The target is a CBS domain-containing protein from Acidianus: MNIKQIMTKNLVVIDESSSIRDAASKMREYNVSSVVMRKGDQITAILTERDITRAVAMGKNYNDPALDIATTKILRIESDKPLIEAMDIMASYGVRHLVVTEKGKDIGIISMRDVMGTMSLLEAEEMTY

The starting design is a 63-residue minibinder: MREELVRVMAEELRKYPQTEENLFKILYRIFKDYKDKSGFDDDDDFYFWLWRLFREVVHELSQ

The predicted pose of the binder on its target:
Amino acid sequence: MNIKQIMTKNLVVIDESSSIRDAASKMREYNVSSVVMRKGDQITAILTERDITRAVAMGKNYNDPALDIATTKILRIESDKPLIEAMDIMASYGVRHLVVTEKGKDIGIISMRDVMGTMSLLEAEEMTY
Amino acid sequence: MREELVRVMAEELRKYPQTEENLFKILYRIFKDYKDKSGFDDDDDFYFWLWRLFREVVHELSQ
């Protein structure tokens, strides 16, 4: 079990000018819980269903720019790092996602929910002495 | 609740080698057992809080 095995590889990209509604529509259309914005090969923002839910709860207009509620504090981790290090970074910096890099390229996103989902599947296994 | 969780974490960490897999399994089991009584509105926020507490316990046991 490693970062590359549990990360999300097939990223759905939205335009920087997208509205909150456009982002939500894209998530529904592609059946994904997050979308990204890019400049070139670099991921510059991440927007999640959780962000949209919170925005609605706070009374944001669905026509407002998605960028207003997106996460632009993007932290990165190399794909060969231990999974514990990914969780430590997320917990320490208060971010729910990390961009995974390999050989200088953004290759995916790992989220705390990906880690939790994987652990719920493995929990039935006995611990190794 | 915090003191109880520290005690439970320390006990589990003494039982098993501290491999990455065991650490995640220990934490997830504790999360599952306590999430409904955590007092957190969001289970994800509880998981982050629990992870941070777990880091402290692991550090103290390794000193």

The site on the target is a hydrophobic surface formed by Leu83, Ile84, Ala91 and several methionines, among them Met87, Met112, Met116 and Met119. Around it lie the charged residues Arg50, Asp88, Arg96, Arg113 and Glu123, and a tail running from Glu125 to Tyr129. The binder meets this site mainly with its second and third helices. All structures and outcomes here are computed, and none has been confirmed by experiment.

## Trial 1: Phe24Tyr

Phe24, in the binder's second helix, rests against target Leu83, Ile84, Met87, Val115 and Met119. When it becomes tyrosine, the predicted result is a loss of binding relative to the starting design.

Tyr24 hydrogen bonds to the backbone of target Ile84 but leaves Leu83, Met87 and Val115, and binder Glu20 loses its hydrogen bonds to the target backbone. Accommodating the hydroxyl probably disturbs this largely nonpolar patch.

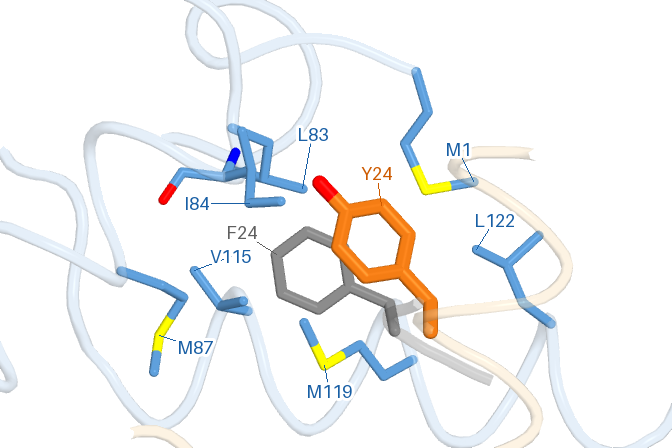
Phe24Tyr, with the old side chain in gray, the new one in orange and target residues, including Leu83, Ile84 and Met119, in blue. Dashes in these pictures mark polar contacts in a single prediction; a bond that most other predictions lack is treated as absent in the text.

## Trial 2: Leu23Lys

Binder Leu23 only grazes target Ile84. With lysine in its place, the binder is expected to bind less avidly.

Lys23 is just as peripheral, but binder Lys25 loses its salt bridge to target Glu125. The cost may therefore be indirect.

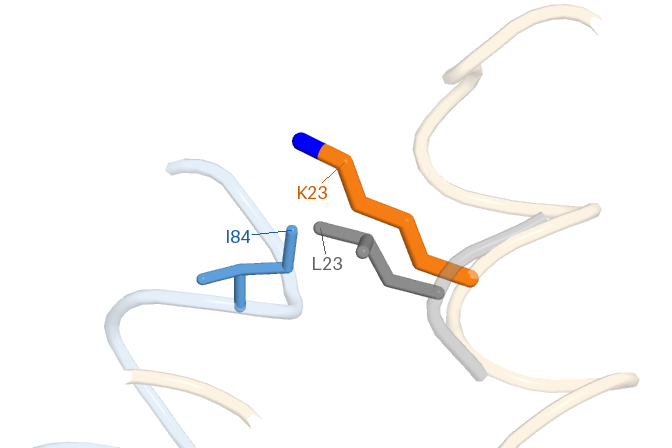
Leu23Lys beside target Ile84.

## Trial 3: Ile26Phe

Ile26, in the binder's second helix, touches Met127 in the target's tail. The phenylalanine variant shows a loss in computed affinity.

Phe26 touches the same methionine, so the larger side chain finds no new partner. The contacts do not explain the loss.

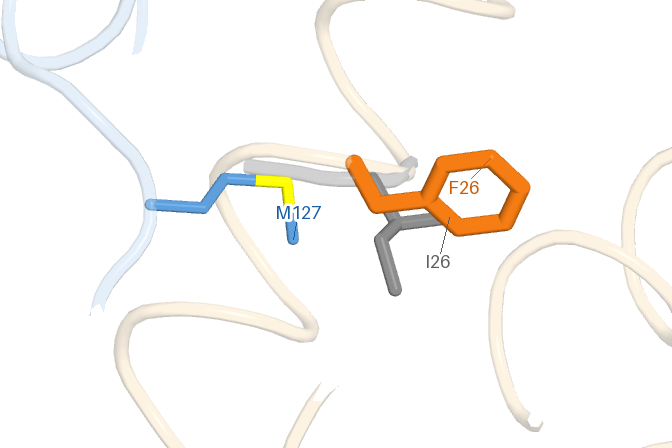
Ile26Phe beside target Met127.

## Trial 4: Phe31Gly

Further along the same helix, Phe31 lies against target Met116. If glycine replaces it, the binder is predicted to be a tighter partner. Phe31Gly is carried forward in the best design so far.

Gly31 makes no lasting contact with the target. Binder Tyr28 gains a hydrogen bond to target Ser120, while some contacts elsewhere are lost. Removing the ring may let the helix settle more favorably.

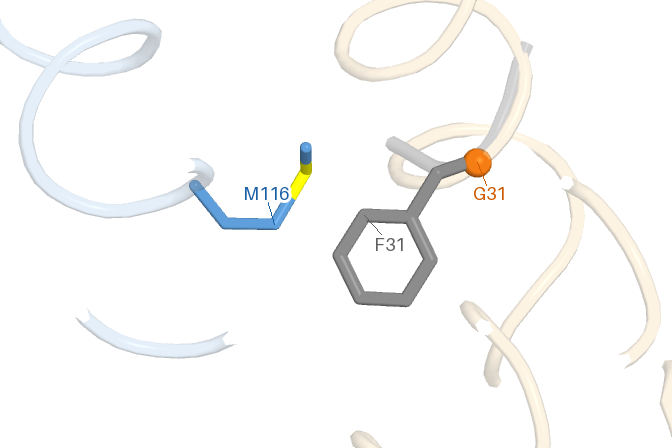
Phe31Gly beside target Met116.

## Trial 5: Asp44Asn

Asp44, in the binder's third helix, forms salt bridges with target Arg96 and Arg113. The predicted effect of asparagine here is weaker binding than in the best design so far.

Asn44 touches target Arg96 and Met112, but the salt bridges are gone. Because the two side chains are nearly the same size, the missing charge is the likely cause.

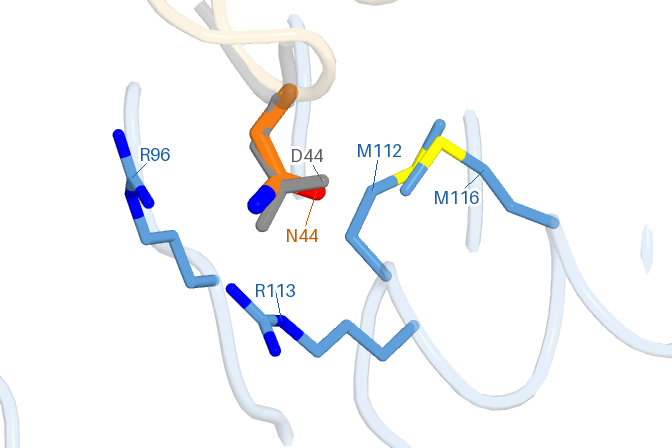
Asp44Asn with target Arg96, Met112, Arg113 and Met116.

## Trial 6: Asp44Leu

The same aspartate, paired with the target's arginines, now becomes leucine. Modelled binding falls below that of the best design so far.

Leu44 also lies against target Arg96 and Met112 without forming salt bridges. Nonpolar contact apparently cannot make up for the charge, and Asp44 stays.

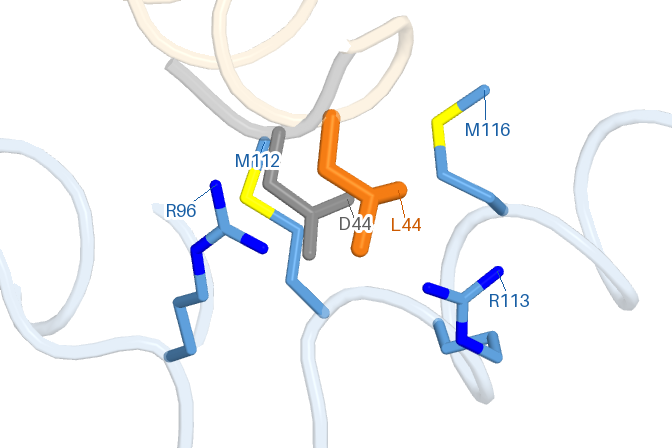
Asp44Leu with target Arg96, Met112, Arg113 and Met116.

## Trial 7: Tyr47Leu

Tyr47, a turn further along the third helix, sits against target Met112 and Met116. With leucine here, the binder is expected to bind far less avidly.

Leu47 reaches both methionines, so the identity of the partners does not explain so large a loss. A broad aromatic face, which generally pairs well with methionine sulfur, may fit them better.

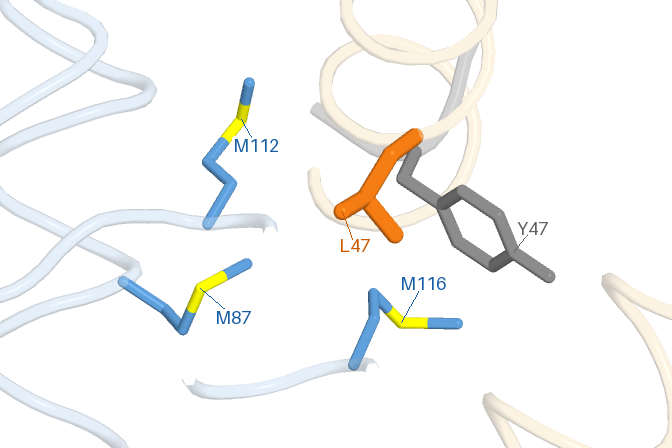
Tyr47Leu with target Met87, Met112 and Met116.

## Trial 8: Leu27Phe

Leu27, in the binder's second helix, makes only glancing contact with target Met116. The phenylalanine variant shows a gain in computed affinity, and Leu27Phe joins Phe31Gly in the best design so far.

Phe27 presses against both Met116 and Met119 of the target, probably filling space that leucine leaves open. Nearby, binder Phe24 trades target Met87 and Val115 for Leu122, and binder Lys25 regains a hydrogen bond to the backbone of target Glu126.

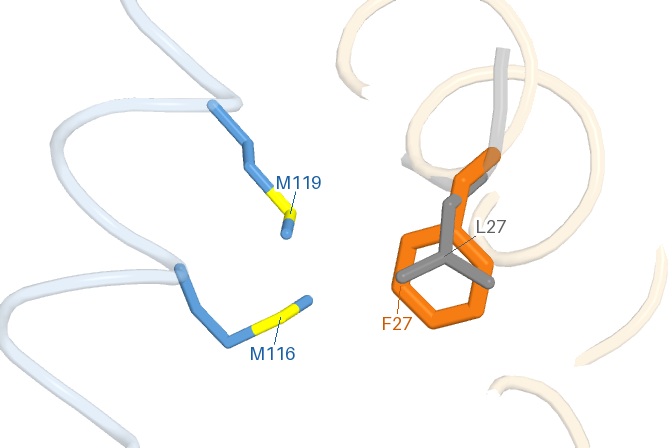
Leu27Phe with target Met116 and Met119.

## Trial 9: Trp51Lys

Trp51, in the binder's third helix, spans target Ile84, Met87, Ala91 and Met119 and hydrogen bonds to Asp88. If lysine is introduced, the binder is predicted to be a much looser partner.

The variant cannot be placed reliably on the target, so its contacts are unknown. Lysine could in principle pair with target Asp88, but presumably cannot replace the wide nonpolar surface of the indole.

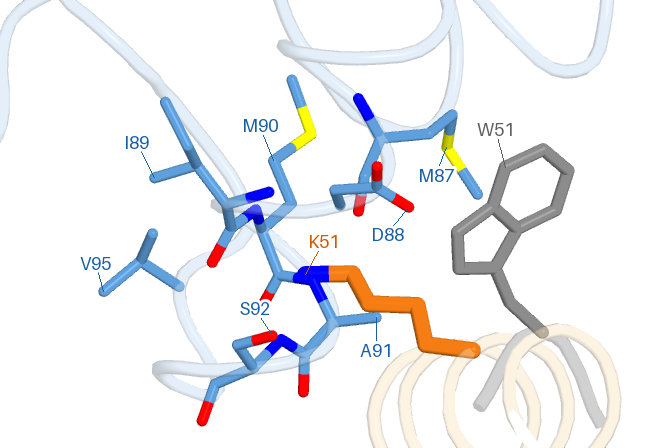
Trp51Lys, laid onto the earlier design's pose, with target residues including Met87, Asp88 and Ala91.

## Trial 10: Phe27Ile

Binder Phe27, which touches target Met116 and Met119, becomes isoleucine. The predicted effect is much weaker binding.

Ile27 has no persistent target contact, and binder Trp51 also loses touch with target Met119. The shorter, branched side chain seems unable to reach the methionines.

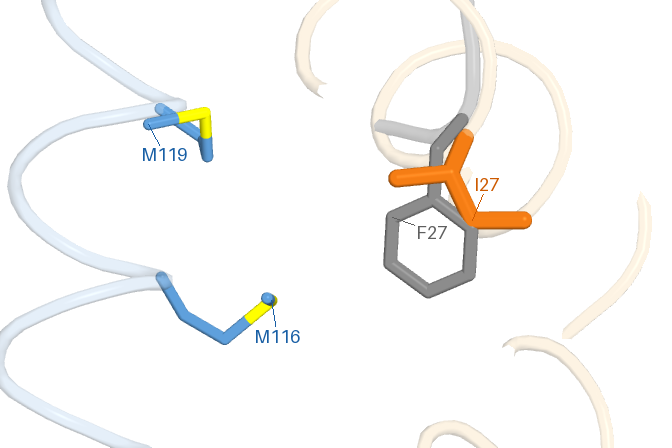
Phe27Ile with target Met116 and Met119.

## Trial 11: Glu20Trp

Glu20, early in the binder's second helix, touches target Ile84 and hydrogen bonds to its backbone. When it becomes tryptophan, the predicted result is a large loss of binding relative to the best design so far.

Trp20 keeps the contact but not the hydrogen bond, and binder Glu21, Phe24 and Lys25 all part from target Leu122. Both the lost bond and the added bulk may unsettle the helix.

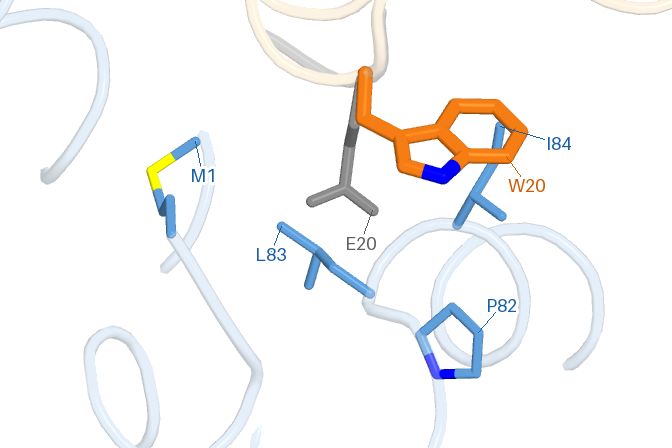
Glu20Trp with target Met1, Pro82, Leu83 and Ile84.

## Trial 12: Tyr28His

Binder Tyr28 lies along target Met116, Met119, Ser120 and Glu123, with a hydrogen bond to Ser120. With histidine instead, the binder is expected to hold the target less tightly.

His28 keeps these partners and adds a hydrogen bond to target Glu123, but the neighboring contacts with target Leu122 disappear. The extra bond apparently does not offset the smaller ring and altered packing.

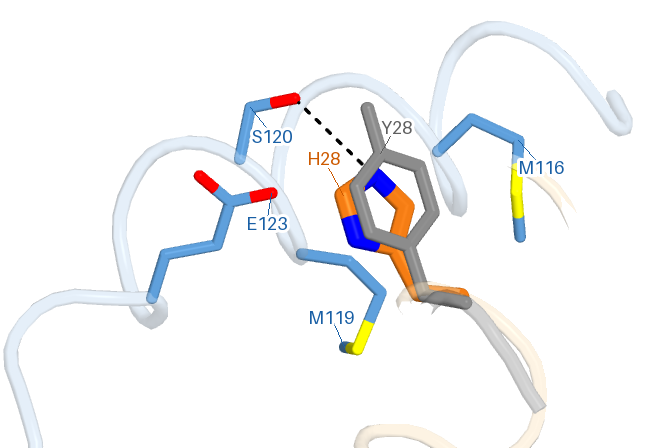
Tyr28His with target Met116, Met119, Ser120 and Glu123.

## Trial 13: Phe48Gly

Phe48, in the binder's third helix, nestles among target Met90, Ala91, Gly94, Val95, Arg96 and Met112. The glycine variant shows a loss in computed affinity.

Gly48 merely brushes target Ala91 and Met112. Leaving this patch uncovered is the likely cost, and glycine may also loosen the helix.

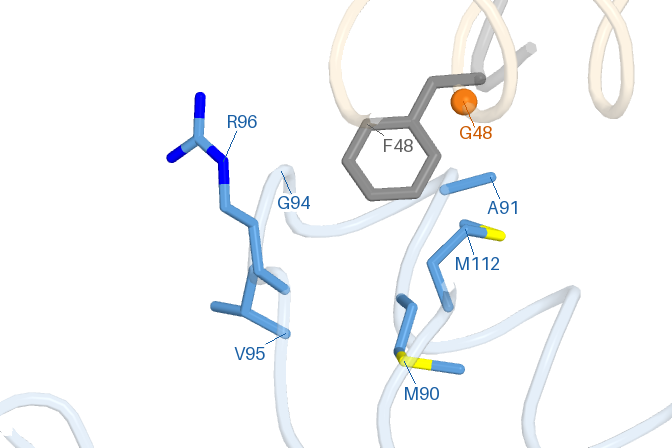
Phe48Gly with target Met90, Ala91, Gly94, Val95, Arg96 and Met112.

## Trial 14: Phe27Met

Binder Phe27 bridges target Met116 and Met119. If methionine takes its place, the binder is predicted to be a looser partner.

Met27 reaches only target Met116, and the neighboring contacts with target Leu122 are lost. Of the residues tried here, only phenylalanine engages both methionines, which probably explains its advantage.

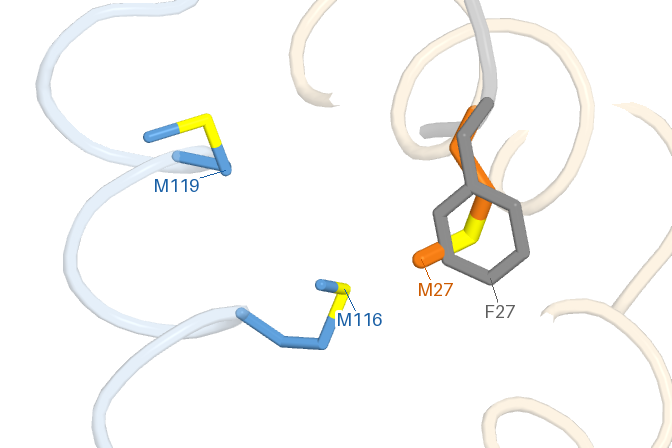
Phe27Met with target Met116 and Met119.

## Trial 15: Lys25Tyr

Lys25, in the binder's second helix, runs past target Leu122, Glu123, Glu125 and Met127 and hydrogen bonds to the backbone of Glu126. The predicted effect of tyrosine here is weaker binding.

Tyr25 only skims target Met119, and binder Tyr16 and Pro17 lose contacts with the target's tail. A flexible, positive side chain seems to help hold this acidic stretch in place.

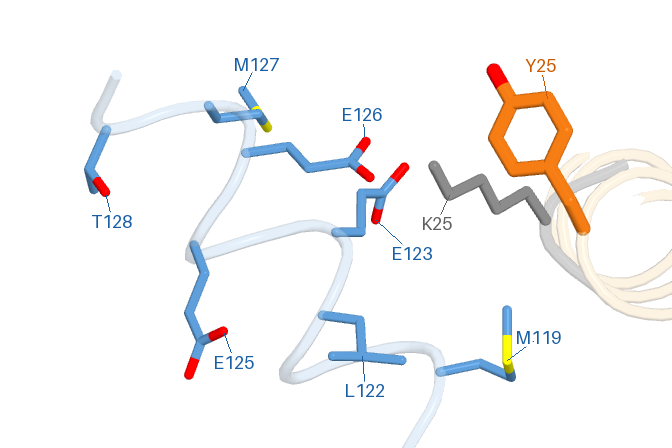
Lys25Tyr with target residues including Leu122, Glu125, Glu126 and Met127.

## Trial 16: Glu21Gln

Binder Glu21 touches target Leu122 and lies near the like charge of target Glu125. When it becomes glutamine, modelled binding is about level with the best design so far, and the change is not kept.

Gln21 preserves the contact and removes the charge repulsion, which suggests that this repulsion costs little.

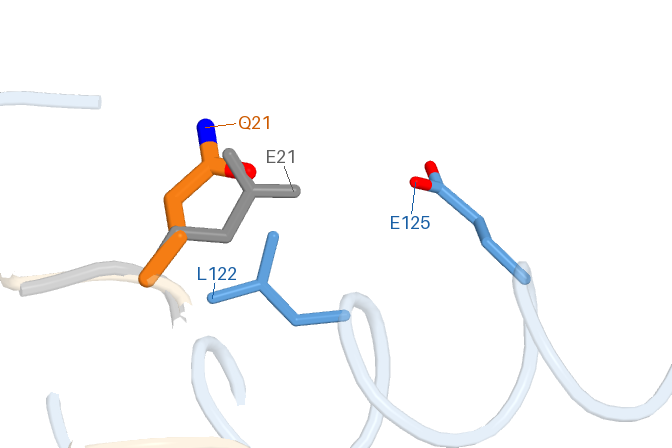
Glu21Gln with target Leu122 and Glu125.

## Trial 17: Arg55His

Arg55, in the binder's third helix, touches target Ile84 and forms a salt bridge with target Asp88. With histidine here, the binder is expected to bind far less avidly.

His55 scarcely reaches the aspartate and leaves the isoleucine. Being shorter and mostly uncharged, it probably cannot sustain the ion pair.

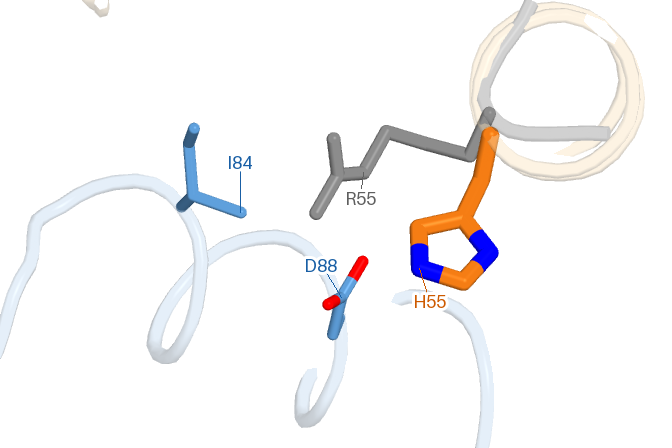
Arg55His with target Ile84 and Asp88.

## What the target wants from a binder

The best design overall carries Phe31Gly and Leu27Phe, and is predicted to bind far better than the starting design, with a confidently modelled interface. Its sequence is: MREELVRVMAEELRKYPQTEENLFKIFYRIGKDYKDKSGFDDDDDFYFWLWRLFREVVHELSQ

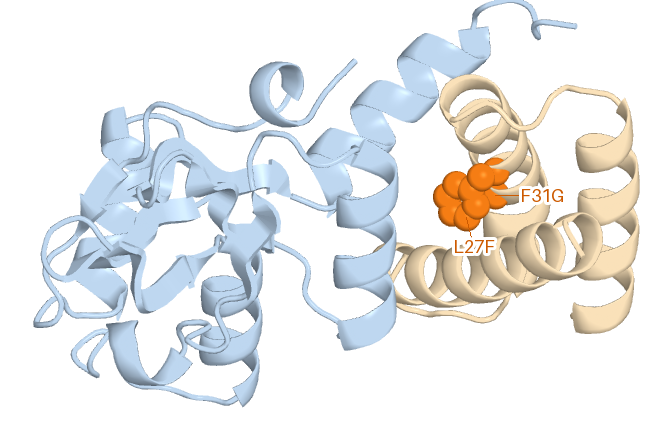
The final complex, with the target in pale blue, the binder in pale orange and the changes Leu27Phe and Phe31Gly as orange spheres.

The predictions favor aromatic side chains over the target's methionine-rich center. The binder's second helix supplies Phe24, Phe27 and Tyr28, and its third supplies Tyr47, Phe48 and Trp51. Placement matters, however: a ring helps at position 27, where it reaches target Met116 and Met119, whereas glycine is preferred to phenylalanine at 31, as is isoleucine at 26.

Around this center, the predictions favor matched polar partners. These are a negative charge at binder position 44 facing target Arg96, arginine at 55 for target Asp88, lysine at 25 for the acidic tail, and glutamate at 20 for the backbone of target Ile84. Position 21 accepts either glutamate or glutamine.

They disfavor shrinking or removing the central rings, adding a hydroxyl at 24, neutralizing 44, placing lysine at 23, and exchanging the long, charged side chains at 20, 25 and 55 for rings.